The site on Cas2, a CRISPR-associated endoribonuclease from the PVC group of bacteria, posed a problem of mixed chemistry. Its strands offered mainly valine, isoleucine and methionine side chains, interspersed with polar residues and bordered by loops. A binder had to cover this nonpolar surface while leaving the polar groups with partners, whether water or protein. All structures and outcomes described here were computed, and none was measured experimentally.

The target sequence was: MKTNPITHRRHYVITYDVSDDKRRNRIFKTLYDHGDHVQFSVFVCQLTKRERVDLMAKLTHIVNHKEDQIMLIDLGTAQTDCRTLIQTVGKAYYPLTSTFIV

The starting binder, a 118-residue nanobody, was: QVQLVETGGGLVQAGGSLRLSCATSGFLFDYLITGWYRQAPGKERELVASIVVGRITIYADSVKGRFTISRDNAKNTISLEMNSLKPDDTAVYYCNIIRLSGKITQNWGQGTQVTVSS

The predicted pose of the binder on its target:
Amino acid sequence: MKTNPITHRRHYVITYDVSDDKRRNRIFKTLYDHGDHVQFSVFVCQLTKRERVDLMAKLTHIVNHKEDQIMLIDLGTAQTDCRTLIQTVGKAYYPLTSTFIV
Amino acid sequence: QVQLVETGGGLVQAGGSLRLSCATSGFLFDYLITGWYRQAPGKERELVASIVVGRITIYADSVKGRFTISRDNAKNTISLEMNSLKPDDTAVYYCNIIRLSGKITQNWGQGTQVTVSS
């Protein structure tokens, strides 16, 4: 646990879609160090704010930003808007058009 | 597109039990995060319990050992069995589903009031 002023832990579900075997293995090992493997491409992590930032930096360094997608879903928030609940690394996540039509 | 309806709330004495149920209009497939949240007056909505892709169950520390989350895919229901209730458990309880397959979607129920008297 990092001892910076960020002391509150939140549960994150992390899922990824990475086709390259080498990058996928590096992502798996990185996530394995920070959380529990649930099933194929799904982890659960309990992270402080500082740990989340550090993990995202590590994942950002690994991914191909045009091909890969990693989503971090914050289960500890009461937000009803998916854009607030979901952070991505790699390809951007866009809301459903039928849900957010302007 | 998925609709969620919570039932089972009410008034109960401290030490008592309640069972909350959440009926869903959609299928409960493998790639779902299903859970219960609660919100007390003047407080933020907080996670109570969650089942991640049918394999890992998460509980808030304040409810571990007292609450049990379950889901029944055949009946399309998500349940929260609450035992040894305390006044601090008083809140509106909300059912939540996050679908992970394909595009990610989130749905909330309307909530059911649980009041625990001392």

Residues were numbered sequentially along each chain, without an antibody numbering scheme. Each trial made several swaps in the reference, the best design up to that point, which was initially the starting nanobody.

In the first trial, binding after Tyr31Phe, Ile98Thr and Ile104Met was predicted to be worse than that of the reference. The variant could not be placed reliably on the target. The binder's Tyr31, in CDR1, had hydrogen-bonded to target Gln39, and phenylalanine lacks the hydroxyl for such a bond. In CDR3, Ile104 had rested against target Met71, Ile86 and Tyr93, a nonpolar patch that may suit a branched side chain better than flexible methionine. Ile98 had only grazed target Ile73 and Leu75.

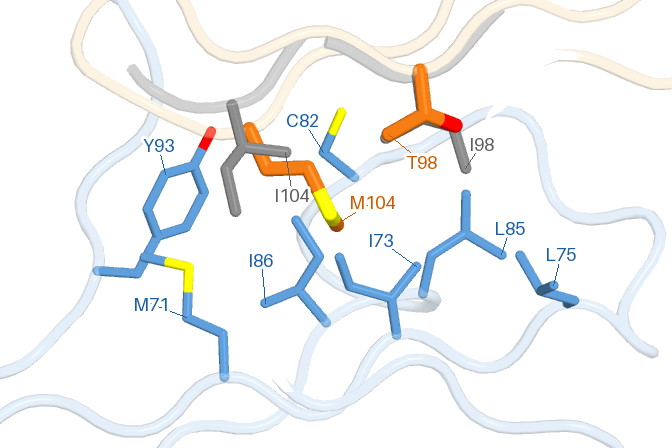
Ile104Met and Ile98Thr overlaid on the reference pose near target Met71, Ile73, Leu75 and Ile86, with old side chains gray, new ones orange and target residues blue. These views use one predicted model apiece and draw its polar contacts as dashes; some don't hold up in repeat predictions, and the text doesn't count them.

Binding after Val52Phe, Val53Leu and Ile104Tyr was predicted to be weaker, again without a dependable pose. In CDR2, the binder's Val52 had fitted against target Val13, Val38 and Val44, and Val53 against Val38 and Gln39. All three swaps added bulk at existing contacts, so crowding was a plausible cause.

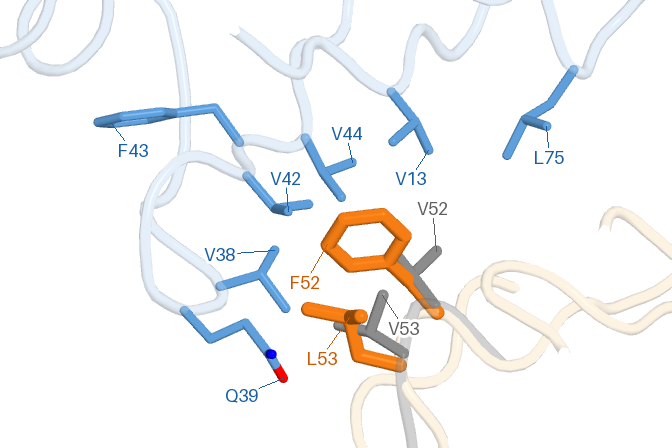
Val52Phe and Val53Leu overlaid on the reference pose beside target Val13, Val38, Gln39 and Val44.

It seemed from the prediction that Arg55Lys, Ile56Leu and Ile58Met were together unfavorable to binding. In CDR2, Arg55 had lain along target Val38 and hydrogen-bonded to Gln39, Ile56 had touched Val38, and Ile58 had covered His11 and Val44. The swaps preserved charge and nonpolar character, yet no clear binding mode emerged, suggesting that shape mattered along this stretch.

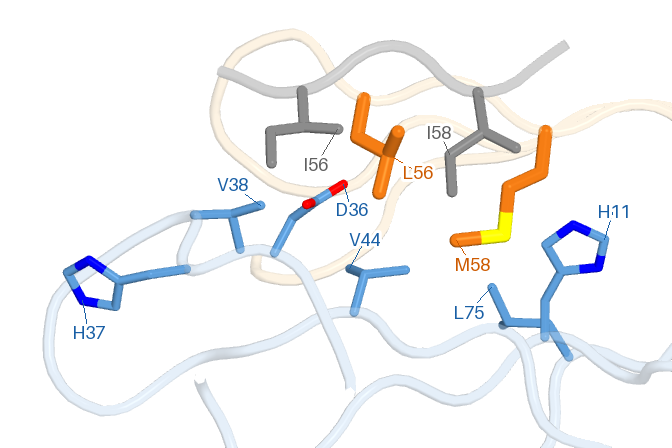
Ile58Met and Ile56Leu with target His11, Val38 and Val44.

With Ile98Arg and Ile104Leu, predicted binding deteriorated relative to the reference, and the placement became uncertain. Arginine brought a charge to a position facing target Ile73 and Leu75, where burial would probably be costly. Leucine also moved the branch point of the side chain that had met target Met71, Ile86 and Tyr93.

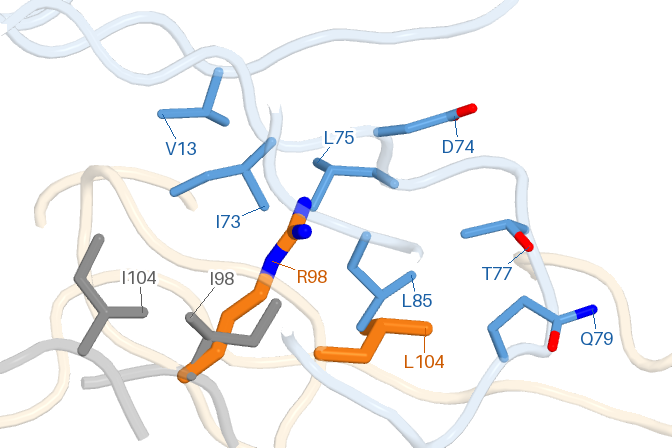
Ile104Leu and Ile98Arg overlaid on the reference pose near target Ile73, Leu75 and Leu85.

Tyr31Val, Ile33Met and Val53Tyr were evaluated together, and the computed verdict was unfavorable. The binder's Ile33, in CDR1, had bridged target Val13 and Leu75, while Tyr31 and Val53 had both met Gln39. The swaps removed a hydrogen-bonding group and reshaped two nonpolar contacts, but without a trustworthy pose their effects could not be separated.

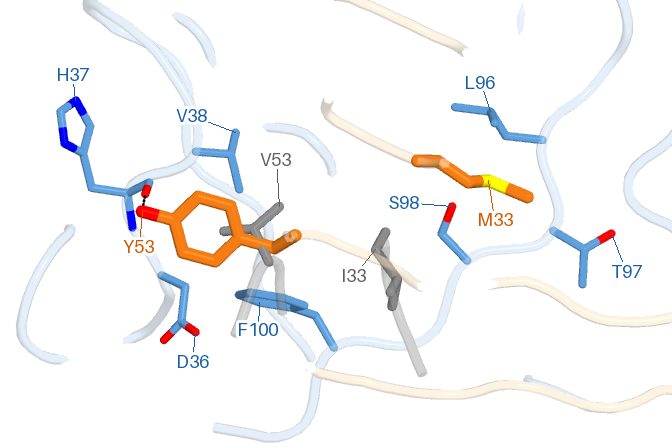
Val53Tyr and Ile33Met with target Asp36, His37, Val38 and Leu96.

After Ile33Val and Ile98Val, the nanobody was expected to bind less well than the reference, and it found no well-defined position. Each swap removed just one carbon from a side chain near target Leu75. Shorter side chains may have left a gap over the patch formed by that residue, Val13 and Ile73.

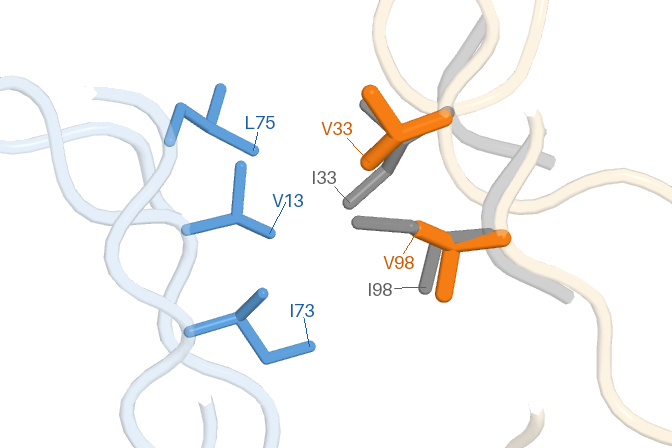
Ile33Val and Ile98Val overlaid on the reference pose beside target Val13, Ile73 and Leu75.

Modelled binding was also weaker after Ile33Val, Val53Pro and Thr105Ala, with no settled arrangement of the two chains. Besides the shortening at binder position 33, proline constrained the CDR2 backbone next to target Val38 and Gln39. Thr105, in CDR3, had made only glancing contact with target Cys82 and Leu96, so its replacement seemed a less likely cause.

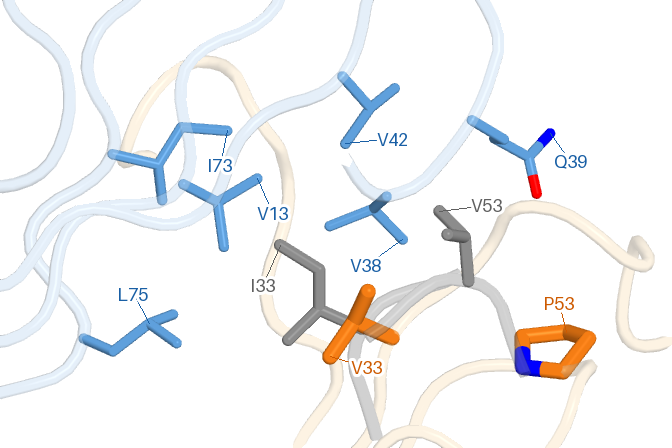
Ile33Val and Val53Pro overlaid on the reference pose near target Val13, Val38, Gln39 and Leu75.

Ile33Val combined with Ser50Arg appeared unfavorable in the computed complex, whose geometry was unreliable. Ser50, in CDR2, had just reached target Leu75, and a long, charged side chain was probably hard to accommodate there. Ile33Val had now featured in three poorer variants, although never alone.

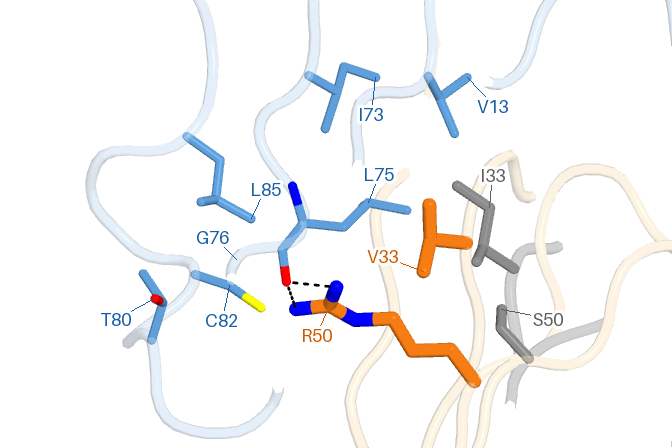
Ile33Val and Ser50Arg with target Val13, Ile73 and Leu75.

Predicted binding declined with Val52Thr and Arg55Lys, and no convincing pose remained. Threonine resembles valine in shape, but would present a hydroxyl to target Val13, Val38 and Val44, whose side chains cannot hydrogen-bond. Lysine may also have failed to reproduce the contact between the binder's arginine and target Gln39.

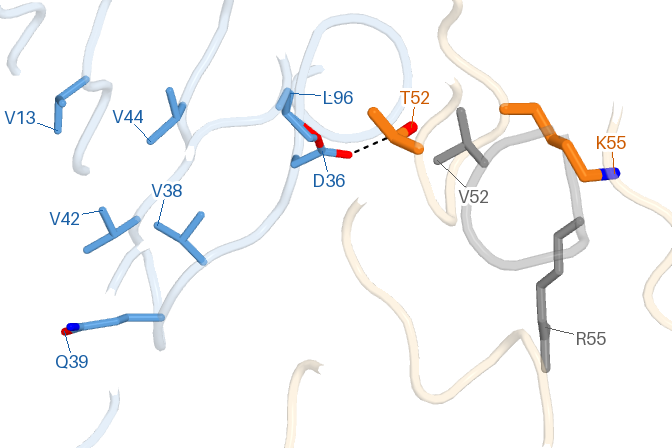
Val52Thr and Arg55Lys with target Val13, Val38, Gln39 and Val44.

The evaluation of Arg55Lys, Ile56Arg and Gln106Glu returned an unfavorable prediction and an uncertain complex. A charge replaced the nonpolar contact of binder Ile56 with target Val38. In CDR3, Gln106 had touched target Leu85 and hydrogen-bonded to the backbone of Gln79. Glutamate lacks an amide donor and would probably pair poorly with a backbone carbonyl.

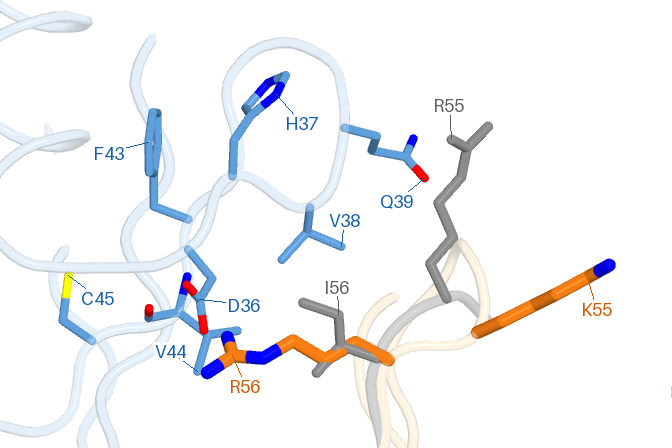
Ile56Arg and Arg55Lys overlaid on the reference pose near target Asp36, Val38 and Gln39.

Binding after Ile98Phe and Lys103Leu was predicted to fall below that of the reference. Lys103, in CDR3, had leaned on target Leu96, a seemingly reasonable partner for leucine, while the phenylalanine may have been too large beside target Ile73 and Leu75. No credible pose was available to test either idea, and the starting nanobody remained the reference.

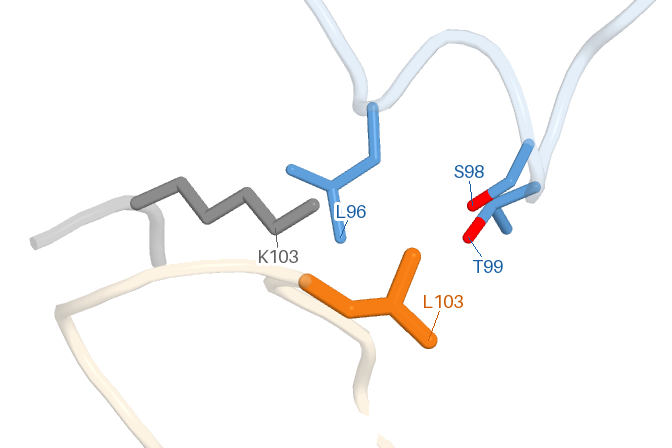
Lys103Leu overlaid on the reference pose beside target Leu96, Ser98 and Thr99.

Binding after Arg55Met and Gln106Ile was predicted to be about the same. Methionine kept the packing against target Val38 and Gln39 without the hydrogen bond. Isoleucine gave up the bond to the target's Gln79 backbone, but touched Cys82 as well as Leu85. The binder's Tyr31 also lost its hold on target Gln39. Nonpolar contact may have offset these losses, and none of the three hydrogen bonds appeared indispensable. The swaps were not carried forward.

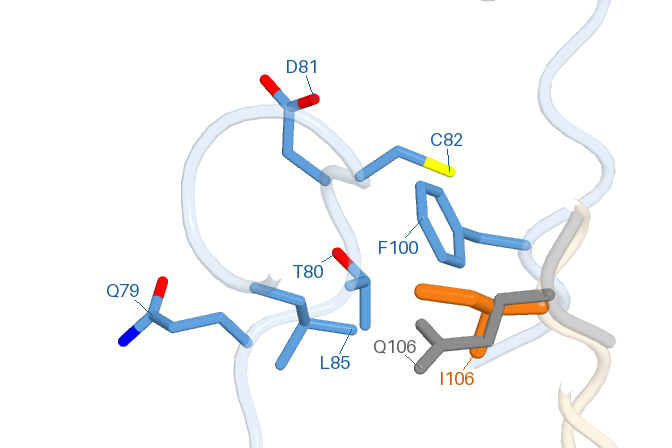
Gln106Ile with target Gln79, Thr80, Cys82 and Leu85.

Lys103Thr and Gln106Arg, placed in the reference, seemed highly favorable to predicted binding. Arg106 hydrogen-bonded to the backbone of target Thr77 as well as Gln79, and lay against Ala78, Thr80 and Leu85. Arginine's long chain and multiple donors are well suited to reaching a loop's carbonyls. Thr103 contacted target Pro95 where lysine had met Leu96, and the binder's Tyr31 no longer packed against target Gln39. The new contacts pointed to arginine, although neither swap was tested alone. Both were retained in the new reference.

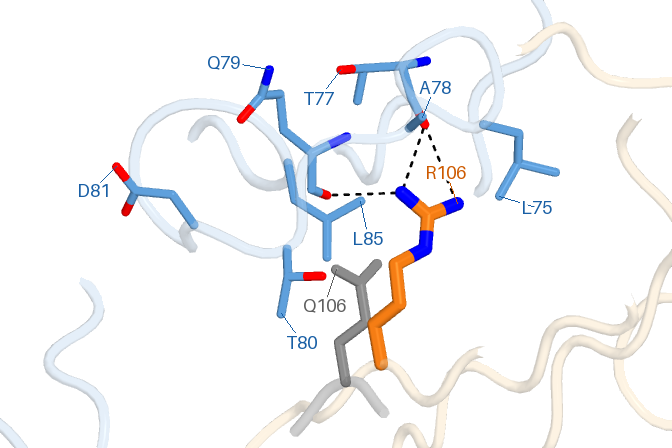
Gln106Arg with target Thr77, Ala78, Gln79, Thr80 and Leu85.

With Thr34Val, Ser50Ala and Val53Ala, computed binding slipped below this reference, and the swaps were discarded. Ala50 lost serine's slight contact with target Leu75, and Ala53 kept target Gln39 but no longer reached Val38. Binder position 34, in CDR1, made no consistent contact as either residue, so any effect there was presumably indirect.

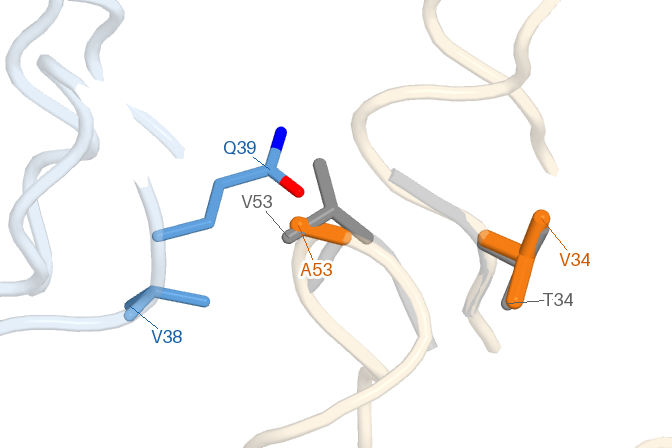
Val53Ala and Thr34Val, shown with target Val38 and Gln39.

Tyr31Gly, Ile98Thr and Arg106Thr were assessed next, and the prediction was strongly unfavorable, with no reliable placement. By then the binder's Tyr31 only brushed target Gln39, and Ile98 lightly touched Ile73, Leu75 and Leu85. Threonine was probably too short to replace Arg106 across the target loop from Thr77 to Thr80. That was the most evident loss, although glycine could also have loosened CDR1.

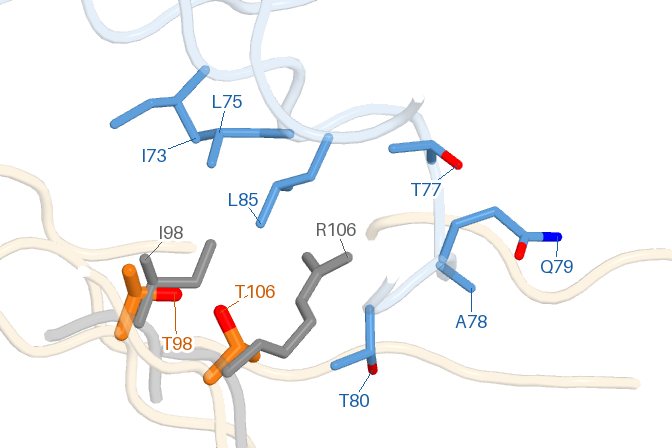
Arg106Thr and Ile98Thr overlaid on the reference pose near target Ile73, Leu75, Thr77, Gln79 and Leu85.

Binding after Phe29Ser, Ser50Ala and Val53Ala was predicted to be better than that of the reference, and all three swaps were kept. The alanines shed the same contacts with target Leu75 and Val38 as before, and binder position 29, in CDR1, had no lasting contact in either form. Elsewhere, the binder's Ile33 and Ile104 both gained contact with target Ile73, while Ile104 stopped packing against Tyr93. The same alanines had fared worse alongside Thr34Val, so the difference lay in having Phe29Ser instead of that swap. An indirect adjustment of CDR1 was possible, but the contacts did not establish a mechanism.

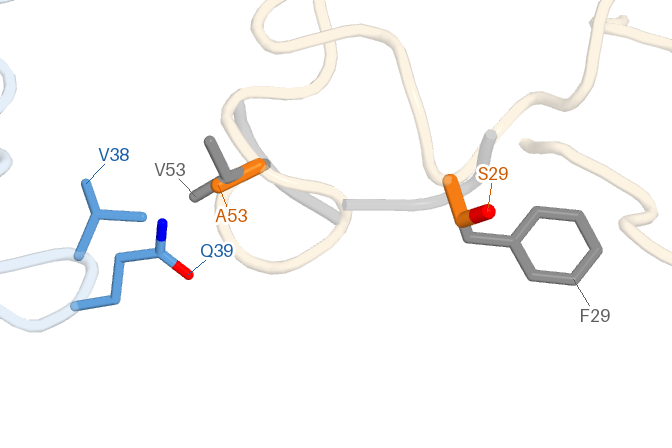
Val53Ala and Phe29Ser, shown with target Val38 and Gln39.

This variant was the best overall, carrying Phe29Ser, Ser50Ala, Val53Ala, Lys103Thr and Gln106Arg. It was predicted to bind far better than the starting nanobody, with a confidently modelled interface.

Its sequence was: QVQLVETGGGLVQAGGSLRLSCATSGFLSDYLITGWYRQAPGKERELVAAIVAGRITIYADSVKGRFTISRDNAKNTISLEMNSLKPDDTAVYYCNIIRLSGTITRNWGQGTQVTVSS

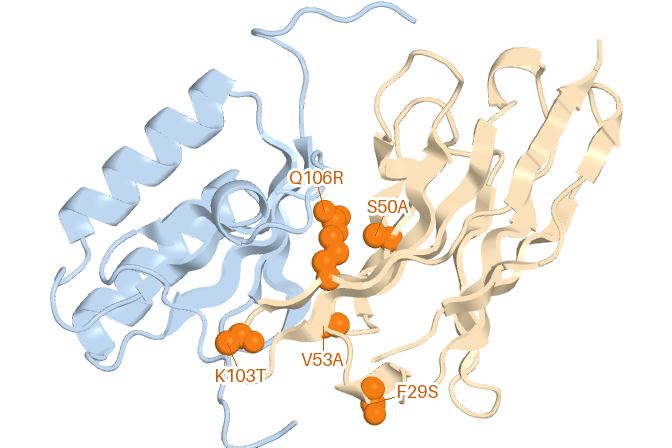
The whole final complex, with the target pale blue, the binder pale orange and side chains differing from the start as orange spheres.

Taken together, the predictions favored branched nonpolar side chains over the target's strands. The binder's Ile33 covered target Val13, Ile73 and Leu75, while Val52, Ile56 and Ile58 shared the surface formed by His11, Val13, Val38 and Val44. Binder Ile104 met target Met71, Ile73 and Ile86 and kept a backbone hydrogen bond to Tyr93. At the edge, the predictions favored a long hydrogen-bond donor, Arg106, against the target backbone at Thr77 and Gln79, together with Thr103 beside target Pro95 and Leu96. Framework residues Tyr37 and Trp108 added hydrogen bonds to the target's Leu75 backbone and Thr80, respectively. Binder position 55 accepted arginine or methionine along target Val38 and Gln39, and positions 50 and 53 accepted alanine when accompanied by Ser29. Although no swap was tested singly, the predictions argued against resizing or reshaping binder positions 33, 52, 98 and 104, placing charged or polar groups against the nonpolar patch, and using lysine at 55 or glutamate or threonine at 106.